Q: The target is a carbohydrate kinase family protein from Candidatus Lokiarchaeota archaeon.

Target sequence: MVKDFDVICIGAALVDIIAKIKRHPIEDDEIYVPNLQLMSGGAAANTAYSCALLGLKVAFLGKIGYKDEFGKKIINDFKEVSLNITLIKYSQEQSTGLAYVAIEKSGDRRIYAYSGAANSLSSEEIKSEEILKAKTIFLSSLKNLEPFKKAAKIEKKKIYQ

Starting minibinder: GIELYKKDGKYYVRLKLDETGDYYEASFEDAESEEELYQLAQKLFLSILQEYAKKKPTDEAKDAVIDFIGELAELFDFSFLSKLKRFLQ

Structure prediction before any mutation:
Amino acid sequence: MVKDFDVICIGAALVDIIAKIKRHPIEDDEIYVPNLQLMSGGAAANTAYSCALLGLKVAFLGKIGYKDEFGKKIINDFKEVSLNITLIKYSQEQSTGLAYVAIEKSGDRRIYAYSGAANSLSSEEIKSEEILKAKTIFLSSLKNLEPFKKAAKIEKKKIYQ
Amino acid sequence: GIELYKKDGKYYVRLKLDETGDYYEASFEDAESEEELYQLAQKLFLSILQEYAKKKPTDEAKDAVIDFIGELAELFDFSFLSKLKRFLQ
Repeated sequence: MVKDFDVICIGAALVDIIAKIKRHPIEDDEIYVPNLQLMSGGAAANTAYSCALLGLKVAFLGKIGYKDEFGKKIINDFKEVSLNITLIKYSQEQSTGLAYVAIEKSGDRRIYAYSGAANSLSSEEIKSEEILKAKTIFLSSLKNLEPFKKAAKIEKKKIYQ
Repeated sequence: GIELYKKDGKYYVRLKLDETGDYYEASFEDAESEEELYQLAQKLFLSILQEYAKKKPTDEAKDAVIDFIGELAELFDFSFLSKLKRFLQ
């Protein structure tokens, strides 16, 4: 049977805000950030993106904010590599996750992470009919494991049937 | 392709990137839990995938990546990890 997807990657998508700086600020300090880069991130999303670059048919299943600019960036980045977005869920209550990553010349990093909508993905949003559209699934980057347990059970049943 | 095997009580993962024989290998002998083993396997896989995306892979290489993802998915069910370990012995 021909499957719609080679893999569905399930987990977090967020935007990394990368600031390359000369030094980290001290208390009550302000530093100039000469370069600021926004990159789509999250381990599950990065895996999906890499699989799509490899030429696999990939869908991402995760949750982002409804009609916010970081969510739009993630969607646009996925579309650029023909990654399927039809399984993405949207939160009305929480915005798209982000991580602010300040990187000193030394390589020393300070990271402030906001999981946002990504961590609100629920077991009820894992649908058997969607999971069965792929040859396999990849699970990463959620603190709440309940959606993963459900997805794994659906995948395990497919193997035994 | 991807090979999971056990030698002298230790678990190994080998991923061949193409027909030239290039591969990555890691040991999971020191994993203290099935969740830790799964996380280590995912970390190795992402590293391999990122390297592989820099090349233009063959259909065999794409199939090998799909198979490895499938093996990772089976590993997430922690009771299933015990069965996989015995199978690879």

A: Every structure here, and every verdict on binding, is computed rather than measured.

Q: The first candidate puts asparagine in place of the binder's Gln42 and leucine in place of its Tyr52. Gln42 touches the target's Phe138 and Ser140 and hydrogen-bonds to the Leu139 backbone; Tyr52 meets the target's Leu54. What's the predicted effect on binding?

A: Positive. Asn42 keeps those interactions, while Leu52 only grazes Leu54. The shorter amide may fit better, but neither substitution can be credited alone. This becomes the reference, the design to beat.

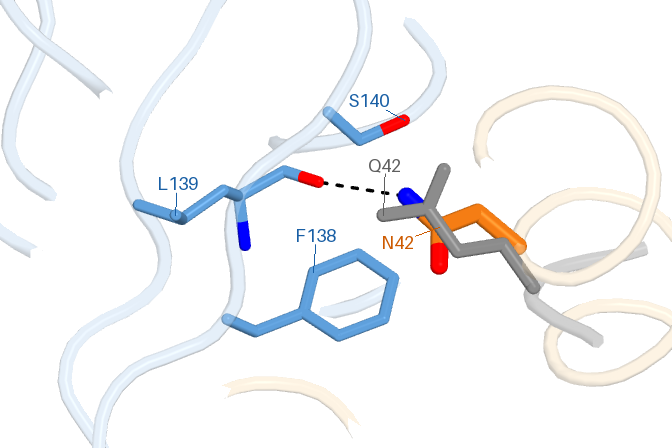
Asparagine in place of Gln42 beside the target's Phe138, Leu139 and Ser140, with the old side chain gray, the new orange and target residues blue. These views use one predicted model apiece and draw its polar contacts as dashes; only those that persist from model to model count as bonds in the text.

Q: Binder Leu49 rests against the target's Thr47 and Ser50. Is predicted binding enhanced by proline in its place?

A: No, greatly diminished, and no reliable pose emerges. Proline lacks a backbone amide hydrogen and probably disrupts the binder's first helix.

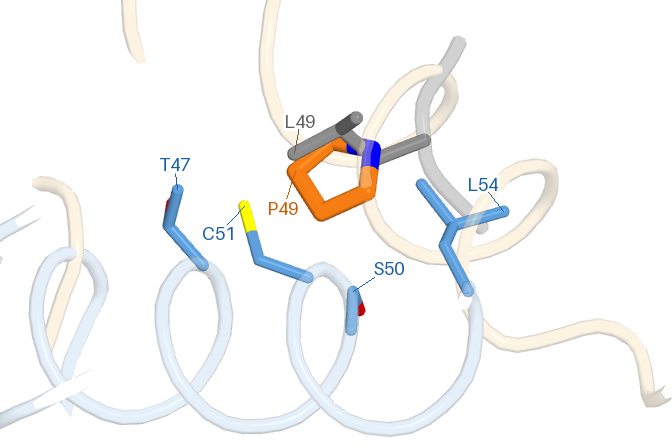
Proline in place of Leu49, laid onto the earlier pose beside target Thr47, Ser50, Cys51 and Leu54.

Q: Is methionine in place of Val65, which brushes the target's Leu54 and Leu56, a gain or a loss?

A: Seemingly a large loss, with the modelled pose uncertain. Such light contacts don't explain it, though a longer side chain may lack room.

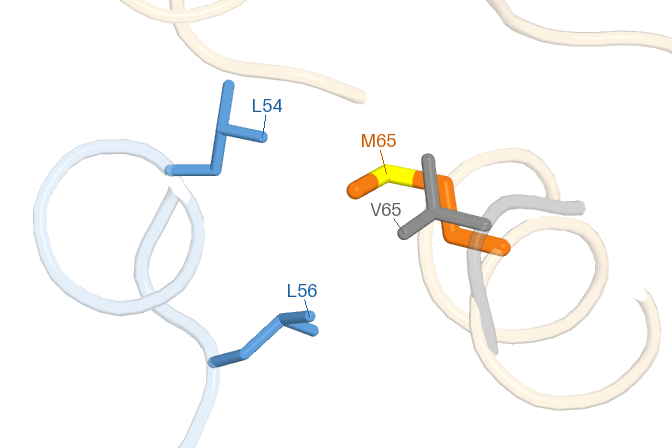
Methionine in place of Val65, near target Leu54 and Leu56.

Q: Tyr38 lies against the target's Leu139. With methionine in its place, does the candidate retain, exceed or fall short of the reference's binding?

A: It is predicted to fall short and has no dependable placement. Flexible methionine may be a poor substitute for a flat ring with a hydroxyl.

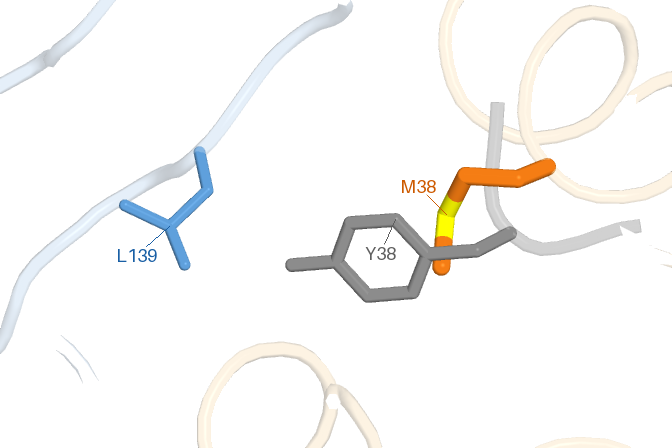
Methionine in place of Tyr38, near target Leu139.

Q: Loop residue Pro57 touches the target's Leu54, and Phe76 touches its Leu139, Phe148, Lys149 and Ala152. What's the effect of methionine in place of Pro57 plus tyrosine in place of Phe76?

A: Strongly negative in the prediction, with no trustworthy pose. The loop may loosen, or the hydroxyl may suit its largely nonpolar surroundings badly; the two can't be separated.

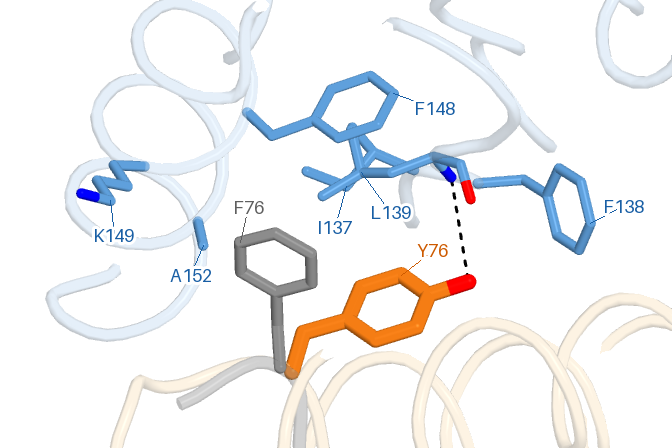
Tyrosine in place of Phe76, near target Ile137, Phe138, Leu139, Phe148, Lys149 and Ala152.

Q: Does alanine in place of Phe45, which sits against the target's Phe138, enhance binding?

A: No, predicted binding is diminished and the pose is in doubt. A methyl group presumably can't replace the contact between two rings.

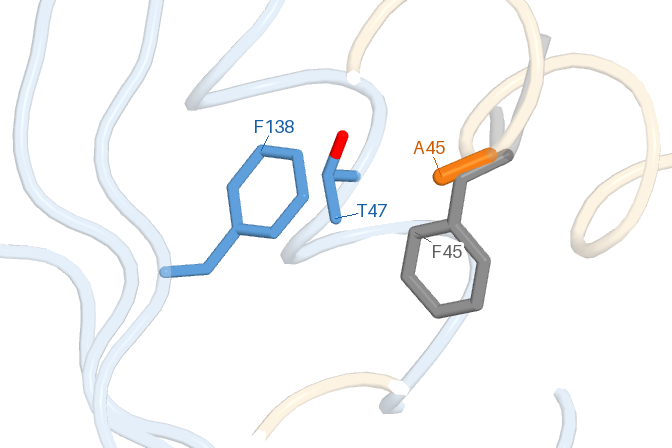
Alanine in place of Phe45, near target Thr47 and Phe138.

Q: Ala73, in the second helix, just reaches the target's Thr136, Ile137 and Glu155. Is phenylalanine in its place a gain or a loss?

A: Seemingly a large gain, and this becomes the reference. The modelled ring nestles against the target's Ile137, Leu139, Ala152, Glu155, Lys156 and Ile159, probably filling space alanine leaves empty. Binder Leu52, Val65 and Phe80 also gain contacts, though Gly70 loses a backbone hydrogen bond to the target's Thr136.

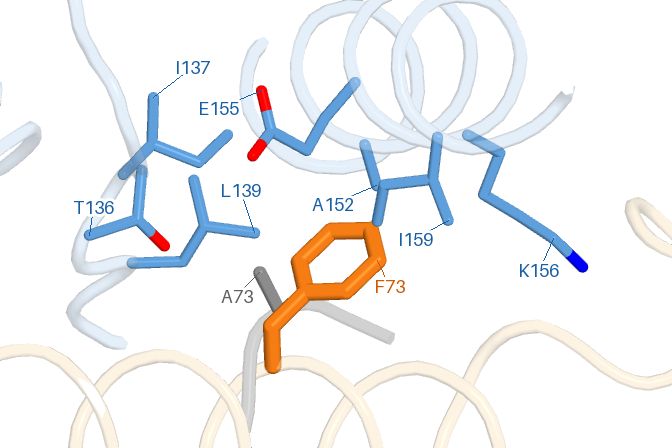
Phenylalanine in place of Ala73, among target Thr136, Ile137, Leu139, Ala152, Glu155, Lys156 and Ile159.

Q: Asp77 forms a salt bridge with the target's Lys156. How does isoleucine in its place compare with the reference?

A: It retains about the same predicted binding and isn't carried forward. Ile77 skims the target's Ala152 and Lys156, while binder Leu81 picks up the target's Lys153. The bridge may contribute little, or the new contact may compensate.

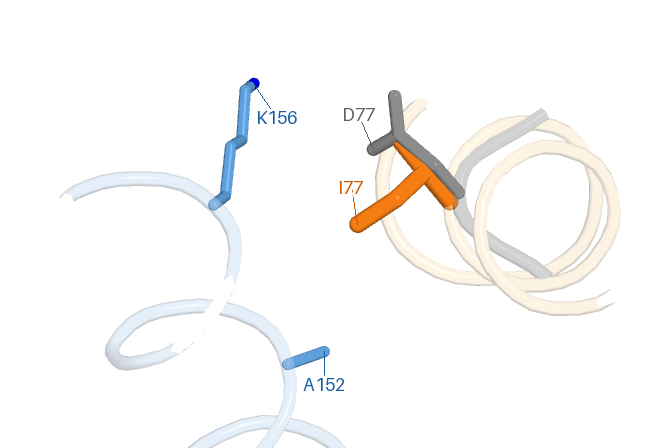
Isoleucine in place of Asp77, near target Ala152 and Lys156.

Q: Gln39 grazes the target's Ser141, and Leu44 has no steady target contact. What's the effect of glutamate in place of Gln39 with alanine in place of Leu44?

A: Positive, as computed, so both enter the reference. Glu39 hydrogen-bonds to the target's Ser140 and the Ser141 backbone, and binder Asn42 also bonds to Ser140. Ala44 stays off the target, and binder Phe45, Phe76 and Phe80 each lose a contact. The polar network is a plausible cause, though neither substitution is tested alone.

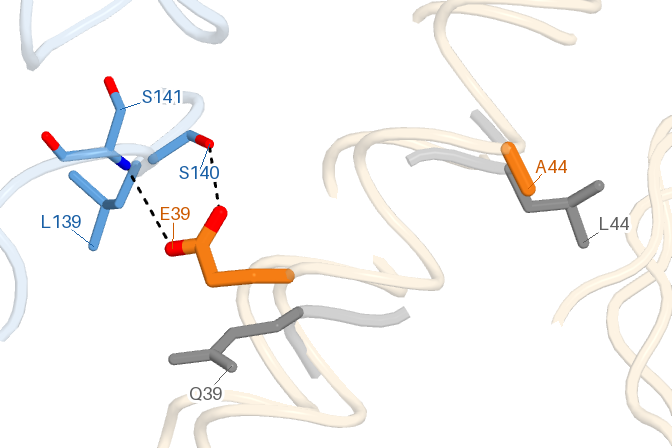
Glutamate in place of Gln39 and alanine in place of Leu44, with target Leu139, Ser140 and Ser141.

Q: Glu39 holds those two serines, and Phe45 meets the target's Phe138. Is binding enhanced by isoleucine in place of Glu39 plus tyrosine in place of Phe45?

A: No, the prediction is greatly diminished. Ile39 touches the target's Ser141 and Phe148, but its side chain can't hydrogen-bond. Tyr45 has no lasting contact, and Asn42 loses its bond to Ser140. Either substitution could be responsible.

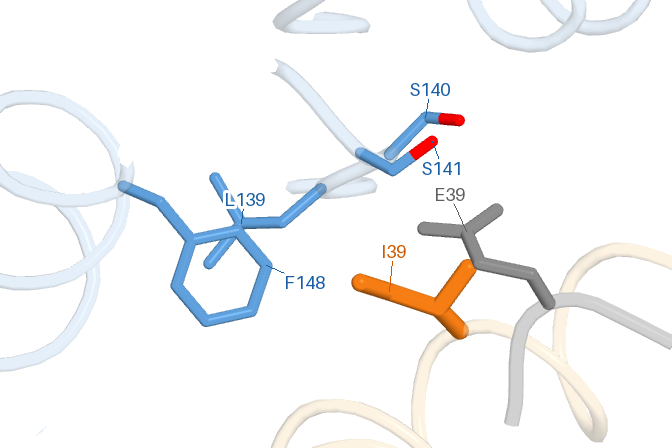
Isoleucine in place of Glu39, near target Leu139, Ser140, Ser141 and Phe148.

Q: Asn42 touches the target's Phe138 and bonds to Ser140 and the Leu139 backbone. Is histidine in its place a gain or a loss?

A: Seemingly a large loss. In the model, His42 still touches Phe138 but turns to the target's Ala43 and hydrogen-bonds to its Thr47. Binder Glu39 loses both serines too, suggesting the ring upsets a network that a small amide supports.

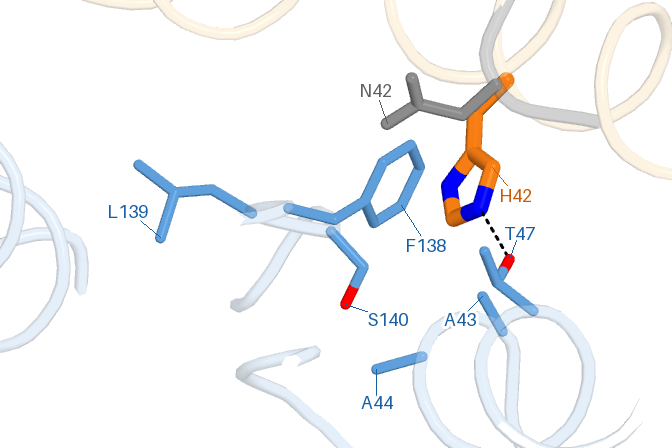
Histidine in place of Asn42, among target Ala43, Ala44, Thr47, Phe138, Leu139 and Ser140.

Q: Binder Leu46 touches the target's Asn46. Does isoleucine in its place match the reference?

A: It is expected to fall far short. Ile46 meets the target's Ala43 instead, while binder Glu39 and Asn42 each lose a hydrogen bond to the serines. Branching close to the backbone may nudge the helix out of position.

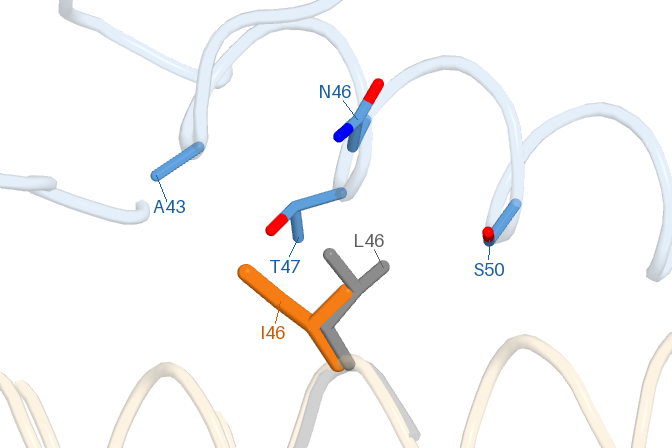
Isoleucine in place of Leu46, near target Ala43, Asn46, Thr47 and Ser50.

Q: What's the effect of valine in place of Glu35, which brushes the target's Leu145?

A: Neutral by prediction, so the reference stands. Val35 makes no consistent contact, and there is apparently little to lose.

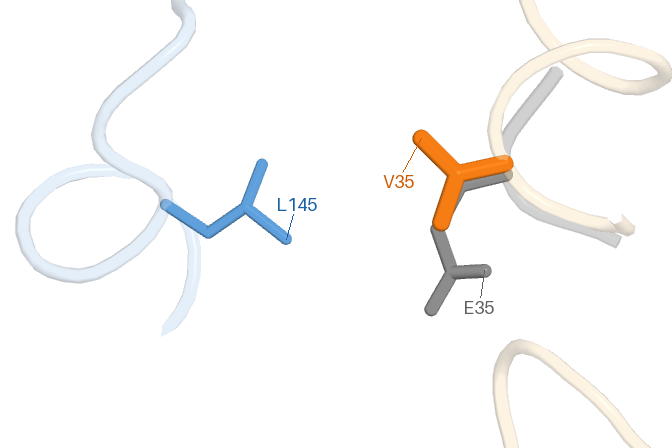
Valine in place of Glu35, near target Leu145.

Q: Does glutamine in place of Leu49, still against the target's Thr47 and Ser50, enhance binding?

A: No, computed binding drops sharply, without a credible pose. Glutamine is comfortable in helices, so together with the proline result this suggests leucine's nonpolar bulk matters.

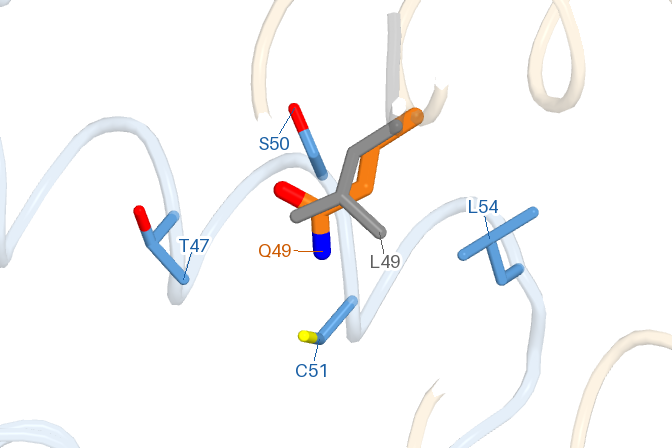
Glutamine in place of Leu49, near target Thr47, Ser50, Cys51 and Leu54.

Q: Lys62 lies along the target's Gly55 and Leu56. Is arginine in its place a gain or a loss?

A: Seemingly a wash, so lysine stays. The modelled arginine keeps both contacts and adds the target's Leu54, hydrogen-bonding to its backbone. Either long, positive side chain appears to serve.

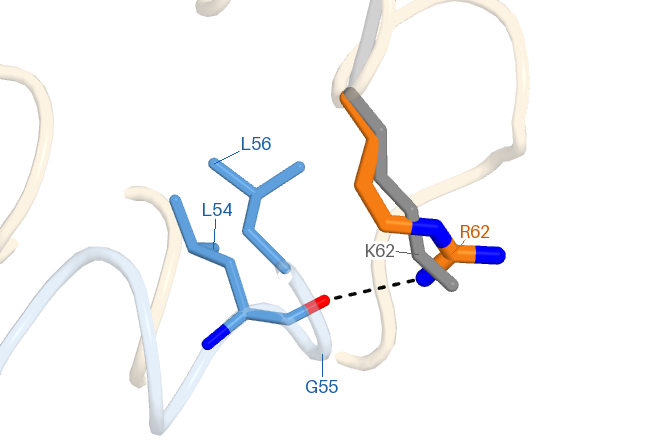
Arginine in place of Lys62, beside target Leu54, Gly55 and Leu56.

Q: With tyrosine in place of Glu39, the partner of the target's Ser140 and Ser141, how does the candidate compare?

A: It falls short in the prediction. Tyr39 finds no stable contact, which supports the idea that glutamate's hydrogen bonds matter.

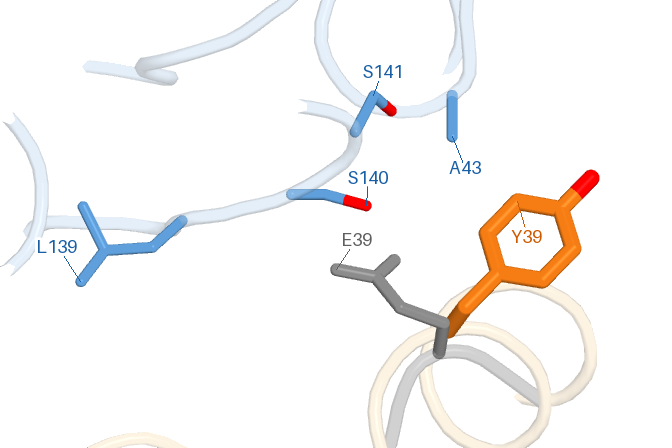
Tyrosine in place of Glu39, near target Ala43, Leu139, Ser140 and Ser141.

Q: Ile69 touches the target's Val7, Thr136 and Phe138, and Phe76 its Leu139 and Phe148. What's the effect of glutamine in place of Ile69 with leucine in place of Phe76?

A: Strongly negative, as modelled. Gln69 keeps only Phe138, Leu76 loses steady contact, and the binder shifts, breaking its hydrogen bonds to the target's Ser140. Reduced nonpolar contact is the likely cause, but its share between the positions is unknown.

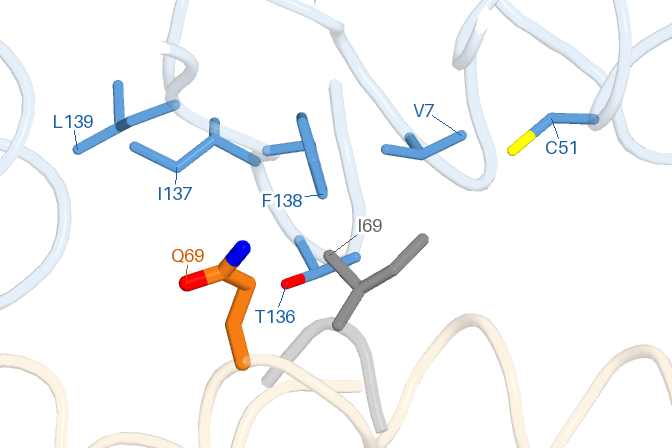
Glutamine in place of Ile69, among target Val7, Cys51, Thr136, Ile137, Phe138 and Leu139.

Q: Is binding enhanced by phenylalanine in place of Glu35, which only grazes the target's Leu145?

A: Yes, the prediction is enhanced, and the substitution is kept. Phe35 settles against the target's Leu145 and Phe148, and binder Leu46 gains the target's Thr47. Since valine makes no difference, reaching this nonpolar patch probably matters more than removing the charge.

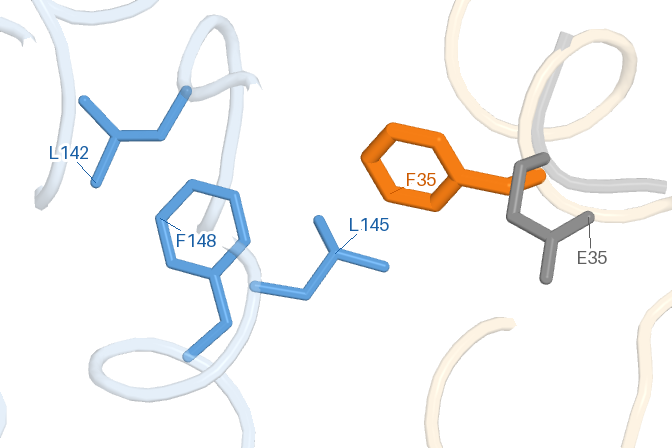
Phenylalanine in place of Glu35, beside target Leu142, Leu145 and Phe148.

Q: Which design is best overall?

A: That last candidate, carrying Phe35, Glu39, Asn42, Ala44, Leu52 and Phe73. It is predicted to bind far better than the start, with a confidently modelled interface.

Final sequence: GIELYKKDGKYYVRLKLDETGDYYEASFEDAESEFELYELANKAFLSILQELAKKKPTDEAKDAVIDFIGELFELFDFSFLSKLKRFLQ

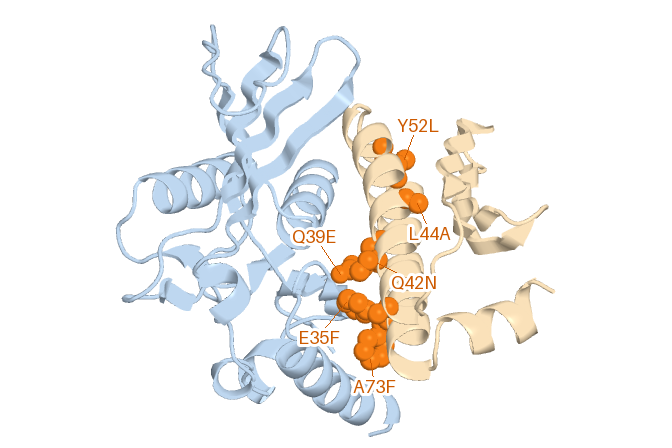
The final complex, with the target pale blue, the binder pale orange and side chains that differ from the start as orange spheres.

Q: What does this target want from a binder?

A: The predictions favor two helices presenting a broad nonpolar face. Phenylalanine suits binder position 73, against the target's Ile137, Ala152 and Ile159, and position 35, against its Leu145 and Phe148. They also favor keeping the rings of Tyr38 and Phe45, leucine at 46 and 49, and compact Val65. Ile69 and Phe76 look important, though they are only changed in pairs.

Beside that face, they favor Glu39 and Asn42, hydrogen-bonding to the target's stretch from Leu139 to Ser141. Position 62 tolerates arginine, and the salt bridge at 77 appears dispensable.

They disfavor proline or glutamine at 49, isoleucine at 46, methionine at 38 or 65, alanine at 45, and rings at 39 or 42 that break the polar network.